# Designing a minibinder for a Micrococcaceae protein

The target is the Regulator of ribonuclease activity B domain-containing protein from Micrococcaceae.

Target sequence: MTLETELGRLRRSLNDRAAMGEMLEAKREMEHFVSFTTLREATAACAHFERAGFSTDDSAGQDDEGRFPIRVYREQSMDAHSAEQSLRTVYDISGKHNGVYEDFGAVVVMPEGSRPPGFFSRLLGRETEDGENPWVQRSP

Starting binder: MKKKLTWLQRRKLRRKFRENPDSDVEAAILLSPLSQGEVTEEEIESLLNASPEELKKFAEEYLKRRRR

Here is the predicted structure of the unmutated complex.
């Protein structure tokens, strides 16, 4: 995937988040999933990510496809400038170590008092029709 | 028993969602499990087994509700 493709997906995600009322300025962990062909490349990339100000998780070892996936993350806001800068940095470091940038993720942060959607109940076919969505964070 | 999605489970779900290019509702599906912290084993299996179309449909409903 090209950098432009990944930035385009990030921008659409940020637009969707803003449209649903998410607090993009709130701090949360933004995570990036990257992977490498060799353990040596993954190890060198982790050191580079950490020098660039990110935390890394390499605990998965080798995956079913023979690659070495790494979670790269840090606490930050998700305004467009911050999120794009984060993605560009992780993408560039990954490429320098012959890795692949796979995807990004971050929790959804909603204003206090937002009612959680019943997504899991609907997904599971109404056996649990209580309408609770355990995956929407509520501000205390 | 409720558990948080592991980052490998989140990675797998995001791969499934990327295979469906109509992903403008991605934040509601994949990011929401990351934010809740806890799901049951049955809910994890349901997420991992759901078709991309099922996930998209339910995410669209949740996005509409969250805007109000």
């Amino acid at each position: 995937m090209t950098l432009e493709t990944e930035l385009g997906r990030l921008r659409r995600s940020l637009n969707d988040r803003a449209a649903m009322g998410e607090m993009l300025e709130a701090k949360r962990e933004m995570e990036h999933f990257v992977s490498f062909t060799t353990l040596r490349e993954a190890t060198a990339a982790c050191a580079h990510f950490e020098r660039a100000g990110f935390s890394t998780d390499d605990s998965a070892g080798q995956d079913d496809e023979g690659r070495f996936p790494i979670r790269v993350y840090r606490e930050q806001s998700m305004d467009a400038h911050s999120a794009e800068q984060s993605l560009r940095t992780v993408y560039d470091i990954s490429g320098k170590h012959n890795g692949v940038y796979e995807d990004f993720g971050a929790v959804v942060v909603m204003p206090e008092g937002s009612r959680p959607p019943g997504f899991f109940s609907r997904l599971l076919g109404r056996e649990t029709e209580d309408g609770e969505n355990p995956w929407v964070q509520r501000s205390p | 028993m409720k558990k948080k999605l592991t980052w490998l489970q989140r990675r797998k779900l995001r791969r499934k969602f990327r295979e469906n290019p109509d992903s403008d509702v991605e934040a509601a599906i994949l990011l929401s499990p990351l934010s809740q912290g806890e799901v049951t084993e049955e809910e994890i299996e349901s997420l991992l087994n759901a078709s991309p179309e099922e996930l998209k449909k339910f995410a669209e409903e949740y996005l509409k509700r969250r805007r109000r």

All structures and binding effects here are predictions from modelled interfaces, not measurements.

## Round 1

Problem: How do P33A, Q36M, P52K and R67G affect the starting binder?

Solution: They are predicted to be neutral, so the start remains the incumbent. Ala33 and Met36 rest against target Trp135 and Gln137, which their predecessors only graze, while Lys52 and Gly67 find no lasting partner. The binder shifts, and lost packing at target Phe119 and Leu123 may offset the gains.

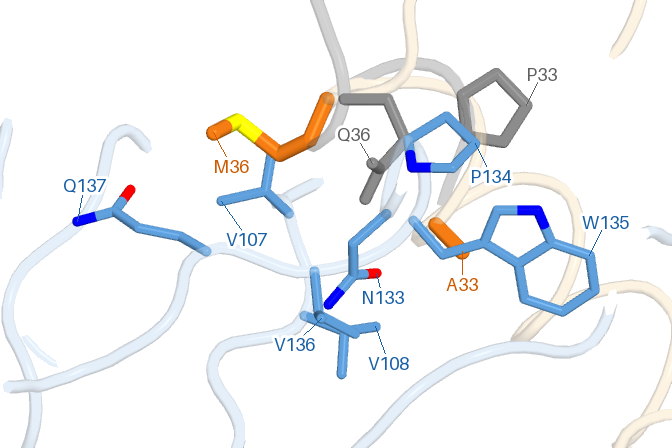
Q36M and P33A near target Trp135 and Gln137, with old side chains gray, new ones orange and target residues blue. Dashes in these pictures mark polar contacts in a single prediction; a bond that most other predictions lack is treated as absent in the text.

## Round 2

Problem: What do F58L and R66M do in helix 4?

Solution: The predicted ranking is about the same, and neither is kept. Leu58 holds target Leu123 but trades Phe119 and Arg122 for Phe120. Met66 holds target Met20 and gains Met110, giving up Pro117 and a hydrogen bond to Ser114. These look like roughly even exchanges.

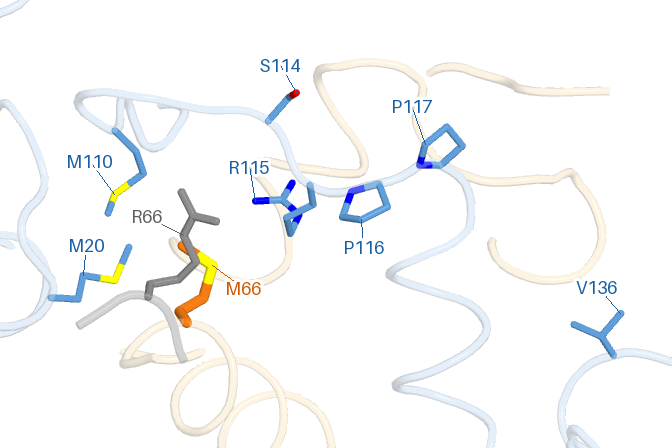
R66M with target Met20, Met110, Ser114 and Pro117.

## Round 3

Problem: How does the binder fare with R11M and A59V?

Solution: It is a poorer predicted binder. Arg11 in helix 1 lies against target Phe33 and Pro69 and forms salt bridges with Asp63 and Glu102. Met11 retains only Phe33, and Val59 makes no stable contact. Losing the charge pairing is a likely cost.

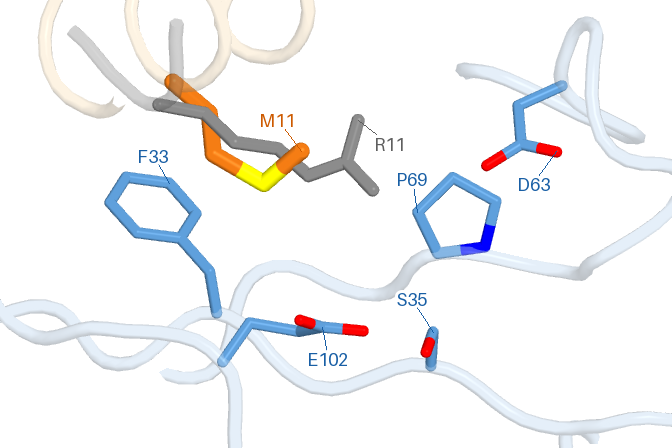
R11M with target Phe33, Asp63, Pro69 and Glu102.

## Round 4

Problem: What follows from R15K, L31I, S32Y and Q36D?

Solution: Predicted binding hardly changes, and the incumbent stays. Tyr32 leaves target Trp135 to hydrogen-bond with Glu31 and lie along Gly105 to Val107. Possibly balancing this, Lys15 keeps the salt bridge to target Glu65 but not Glu102, and Ile31 loses Arg17. Asp36 only brushes target Val107.

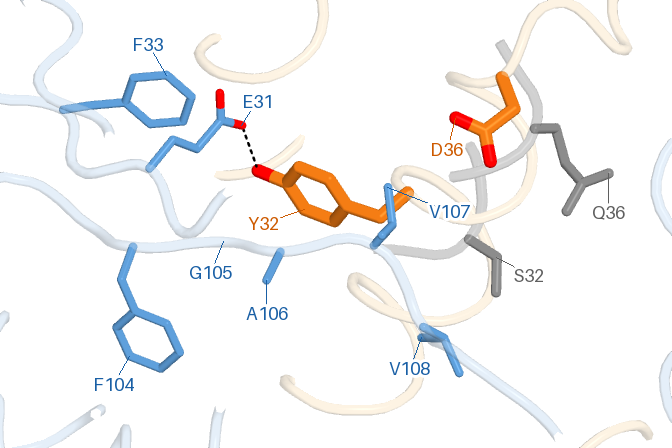
S32Y and Q36D with target Glu31, Gly105, Ala106 and Val107.

## Round 5

Problem: What is the effect of R11F, A27P, L31H and E61Q?

Solution: The set is predicted to diminish binding. Phe11 still covers target Phe33 and Pro69 but cannot form salt bridges, again suggesting that charge matters here. His31 moves from target Arg17 to Met20, Pro27 skims Asp16, and position 61 stays out of contact.

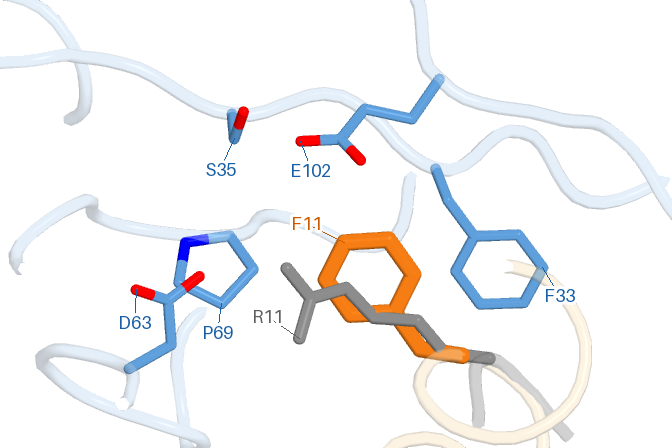
R11F with target Phe33, Asp63, Pro69 and Glu102.

## Round 6

Problem: How does the combination V25F, Q36K, F58L and R66M compare?

Solution: It is predicted to boost binding and becomes the incumbent. In helix 2, Val25 scarcely reaches target Asp16, whereas the larger Phe25 spreads across Asp16, Arg17 and Met20. With the binder repositioned, Leu58 meets target Leu123 and Leu124, Met66 meets Met110, and Lys36 sits near the like-charged Arg115. F58L and R66M were neutral together in round 2, so the Phe25 packing is a plausible, though not isolated, source of the gain.

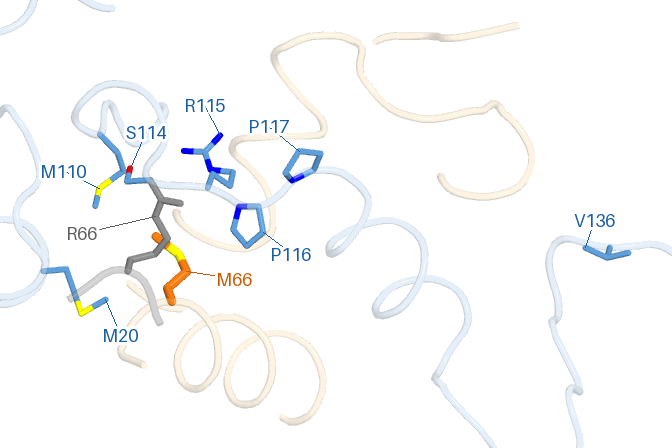
R66M with target Met20, Met110, Ser114 and Pro117.

## Round 7

Problem: What happens when D22A and E42F are added?

Solution: The design ranks worse. Neither position has a stable target contact beforehand, and afterwards Phe42 merely grazes target Leu124. The contacts do not explain the drop.

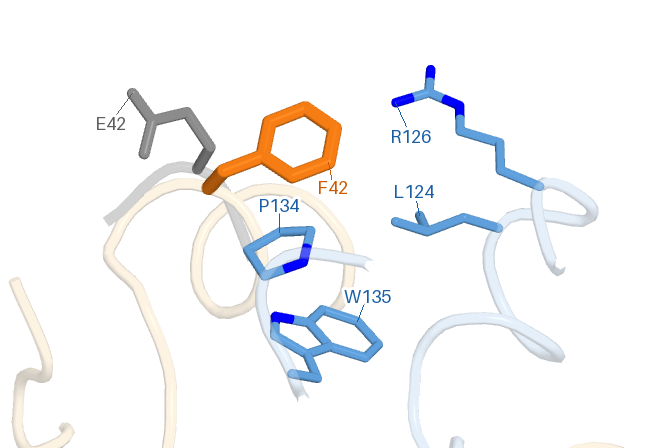
E42F near target Leu124 and Arg126.

## Round 8

Problem: How do R11M, R15L, F25Y and L58Y change the prediction?

Solution: They are expected to reduce affinity. Met11 and Leu15 touch target Glu102, but the arginines' salt bridges to Asp63, Glu65 and Glu102 disappear. Tyr25 preserves the Phe25 contacts, and Tyr58 keeps target Leu123 but loses Leu124. Leaving the acidic patch without its partners is the likeliest cause.

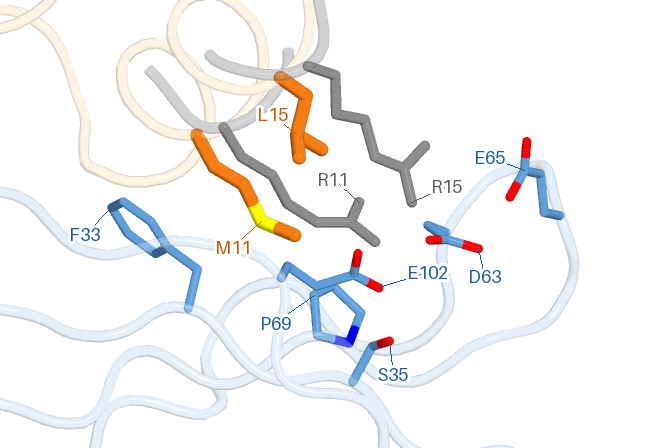
R11M and R15L with target Asp63, Glu65 and Glu102.

## Round 9

Problem: What does R10L do in helix 1?

Solution: It is predicted to be strongly deleterious. Arg10 forms a salt bridge with target Glu31, despite lying close to the positive Arg71. Leu10 leans on target Phe33 instead, and binder Arg14 loses its packing on Asp103 and Phe104. This lone mutation suggests that the salt bridge is worth much more than hydrophobic contact here.

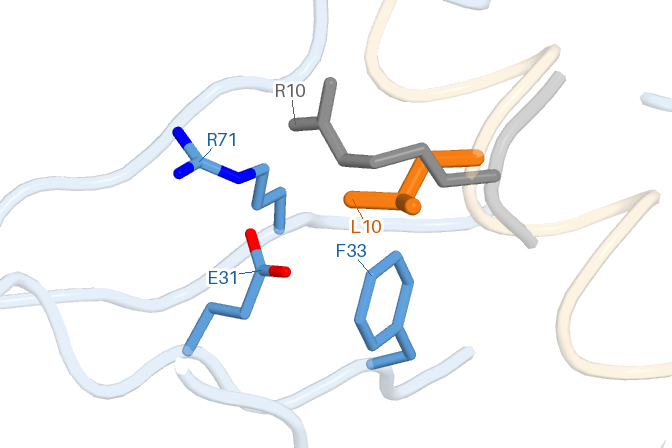
R10L with target Glu31, Phe33 and Arg71.

## Round 10

Problem: Where do S32D and E54D leave the design?

Solution: They are predicted to be neutral and are not kept. Like Ser32, Asp32 hydrogen-bonds to the backbone of target Val108, though it loses Val107. Asp54 picks up target Trp135, while binder Glu43 loses a hydrogen bond to Ser121. The small changes seem to cancel.

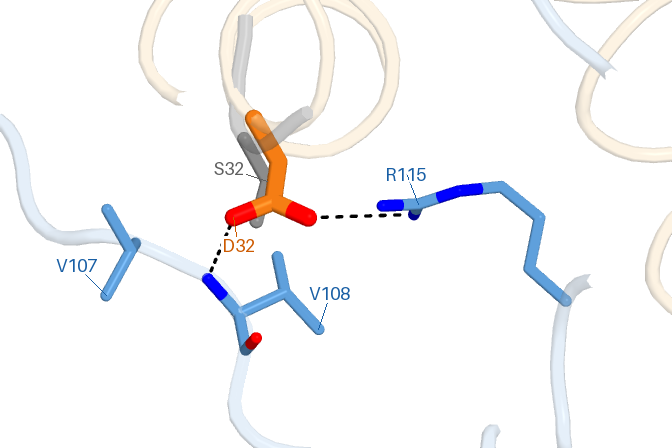
S32D with target Val107, Val108 and Arg115.

## Round 11

Problem: How does the incumbent respond to D24M and E54P?

Solution: The variant ranks worse. Asp24 hydrogen-bonds to target Ser13 and rests on Phe104, although it lies near the like-charged Asp103. In the altered pose, Met24 loses these contacts and only brushes target Leu123, while Pro54 has no partner. A lost polar anchor may be responsible, or proline may disturb helix 4.

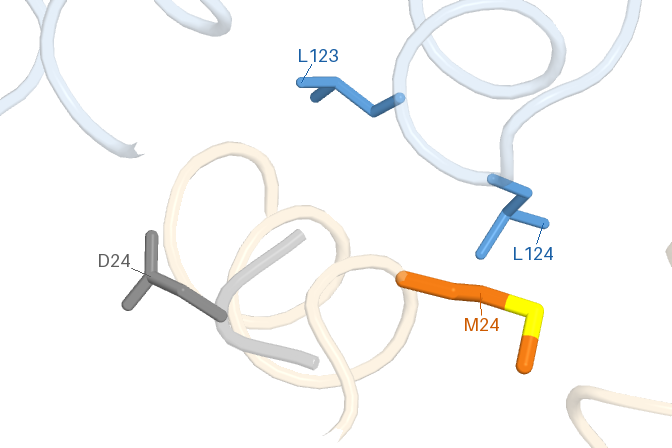
D24M with target Leu123 and Leu124, the old binder laid onto the new pose.

## Round 12

Problem: What results from F25D and L30I?

Solution: The pair is predicted to diminish binding. The binder moves, and Asp25 forms a salt bridge with target Arg9 in place of the ring's packing on Asp16, Arg17 and Met20. Ile30 keeps target Phe120. The new charge pair apparently does not replace the broad aromatic contact.

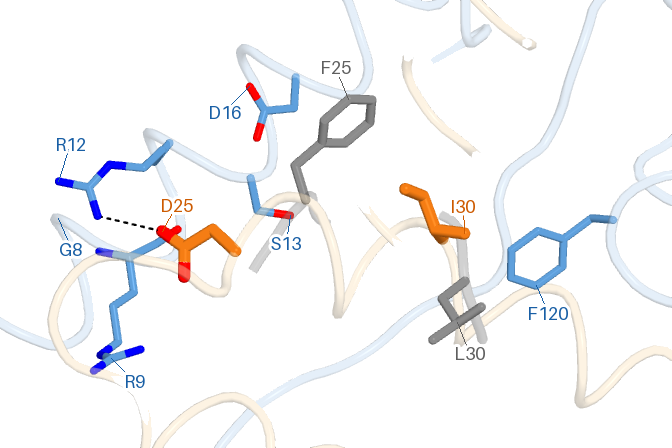
F25D and L30I with target Arg9, Asp16 and Phe120, the old binder laid onto the new pose.

## Round 13

Problem: What if F25D is paired with L34H?

Solution: This is a poorer predicted binder than the incumbent. Asp25 hardly reaches target Asp16, and His34 loses the contact Leu34 makes with target Phe120. Binder Pro33 also slips off that ring. Both mutations remove hydrophobic packing from helix 2, and either could contribute.

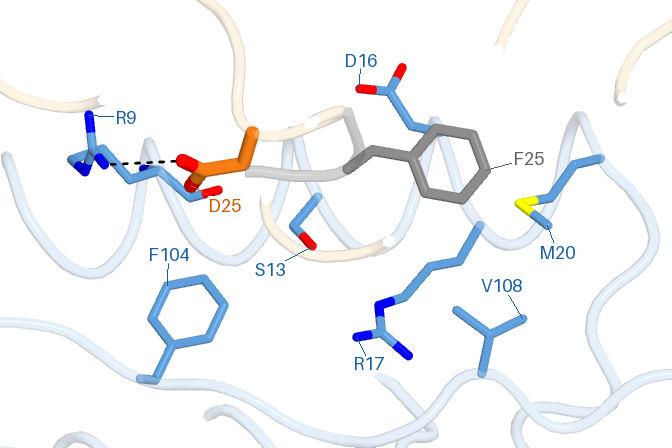
F25D with target Asp16, Arg17 and Met20.

## Round 14

Problem: What is the effect of D24N?

Solution: It is expected to enhance affinity and joins the incumbent. Asn24 keeps the hydrogen bond to target Ser13 and the contact with Phe104, and now also hydrogen-bonds to Asp103. An amide is about the size of a carboxylate but is uncharged and donates hydrogen bonds, so it probably turns a repulsion into an attraction.

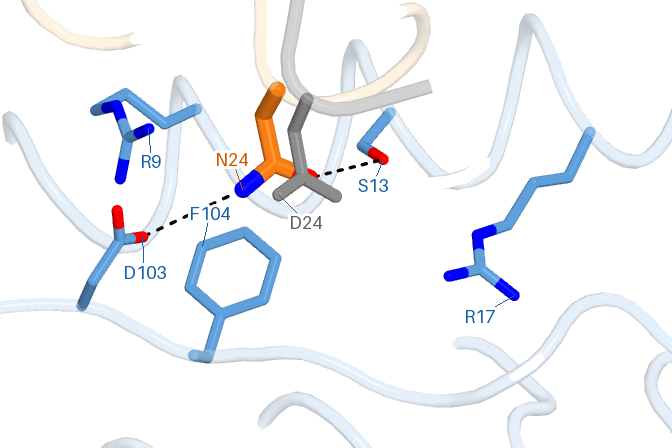
D24N with target Ser13, Asp103 and Phe104.

## Round 15

Problem: How do R11F and F25N fare together?

Solution: They rank far worse. Phe11 gives up the salt bridges to target Asp63 and Glu102, although binder Arg15 takes up Asp63. The smaller Asn25 touches target Ser13 rather than Asp16, Arg17 and Met20. Weakening helices 1 and 2 at once may explain the size of the fall.

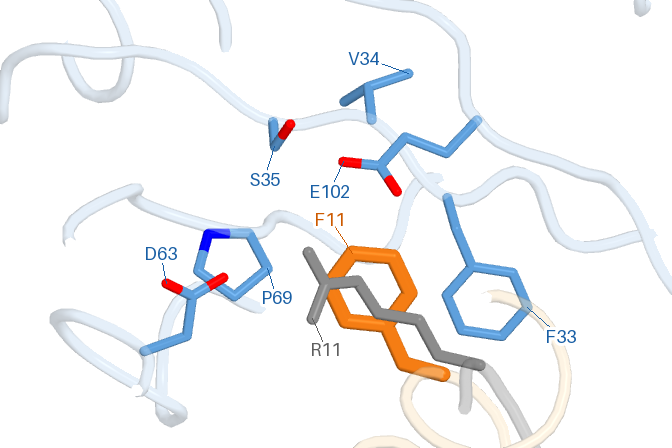
R11F with target Phe33, Asp63, Pro69 and Glu102.

## Round 16

Problem: What do F25V and L58A do to the interface?

Solution: The result is a much poorer predicted binder. Val25 holds none of the target contacts of Phe25, while Ala58 still touches target Leu123. As the binder shifts, its Arg14 loses target Phe104. The missing ring is the more visible loss, but the smaller side chain at 58 may also matter.

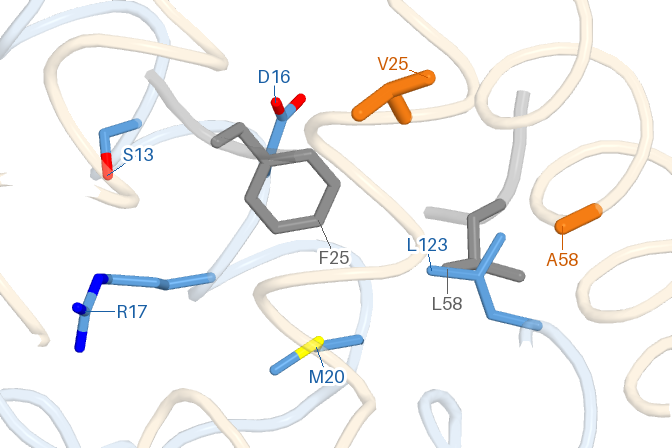
L58A and F25V with target Asp16, Arg17, Met20 and Leu123.

## Round 17

Problem: How does the design rank with N24F and E43D?

Solution: It ranks far worse. Phe24 cannot reproduce the hydrogen bonds to target Ser13 and Asp103 and settles against Asp16, while binder Phe25 loses Arg17. In helix 3, the shorter Asp43 keeps target Leu124 but lacks the salt bridge Glu43 makes with Arg126. Both polar losses could count.

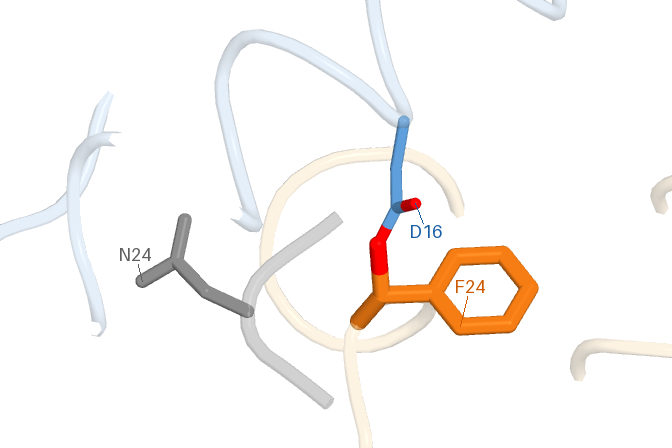
N24F with target Asp16, the old binder laid onto the new pose.

## Round 18

Problem: What comes of S35M and Y62I?

Solution: They are predicted to be beneficial, and both enter the incumbent. Met35 lies against target Val107, which Ser35 only grazes. Ile62 gives up the packing and backbone hydrogen bond of Tyr62 at target Pro117, but keeps Phe119 and Trp135 and adds Leu123. A closer hydrophobic fit is a reasonable explanation, though neither mutation is tested alone.

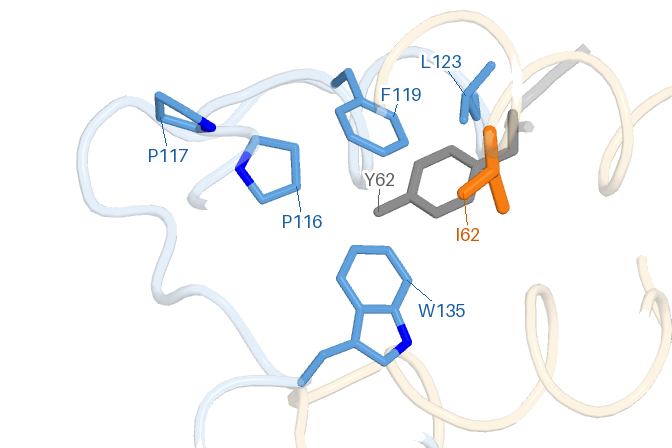
Y62I with target Pro117, Phe119, Leu123 and Trp135.

## Round 19

Problem: What is the outcome of N24D, F25V, P33A and M66R?

Solution: They are predicted to diminish binding sharply and are dropped. The pose changes, and Asp24 loses all the target contacts of Asn24. Val25 loses target Arg17, Ala33 loses Pro134 and Trp135, and Arg66 abandons Met20 and Trp135. N24D reverses the gain of round 14, so it probably contributes.

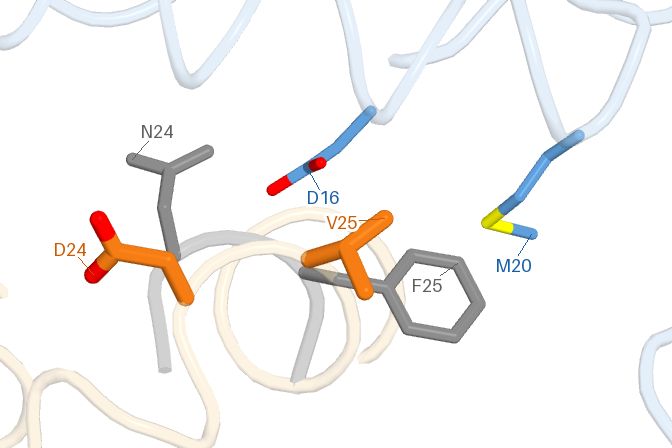
N24D and F25V with target Asp16 and Met20, the old binder laid onto the new pose.

## What the target wants

The best design comes from round 18 and carries D24N, V25F, S35M, Q36K, F58L, Y62I and R66M. It ranks far better than the start, with a confidently predicted interface.

Final binder: MKKKLTWLQRRKLRRKFRENPDSNFEAAILLSPLMKGEVTEEEIESLLNASPEELKKLAEEILKRMRR

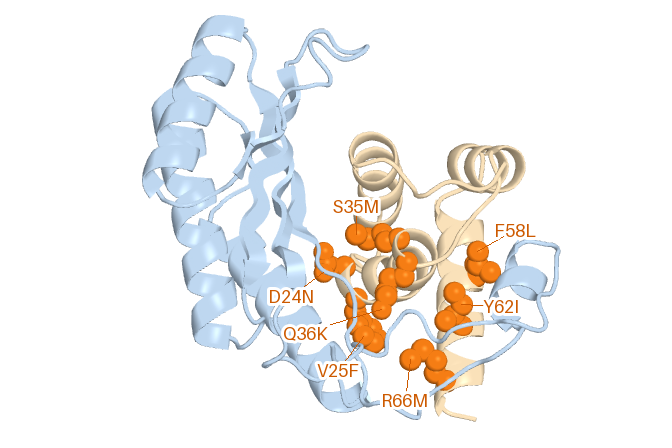
The final complex, with the target pale blue, the binder pale orange and side chains that differ from the start as orange spheres.

On helix 1, the predictions favor positive side chains: Arg10 for target Glu31, Arg11 for Asp63 and Glu102, and Arg15 for Glu65 and Glu102. Binder Trp7, Arg14 and Arg18 also make extensive contacts but are never varied.

On helix 2, they favor a small, uncharged hydrogen-bond donor at 24, facing target Ser13 and Asp103, and an aromatic ring at 25, across Asp16, Arg17 and Met20. Position 32 is more tolerant.

Elsewhere, the favored design is largely hydrophobic. Its Pro33, Leu34, Met35, Leu58, Ile62 and Met66 cover target Met20, Val107, Phe119, Phe120, Leu123 and Trp135, while its Glu43 pairs with target Arg126.

The predictions argue against hydrophobic replacements for Arg10, Arg11 or Arg15, an acidic or bulky residue at 24, and a small residue at 25. Only the preferences at 10 and 24 rest on single mutations; the others are inferred from combinations.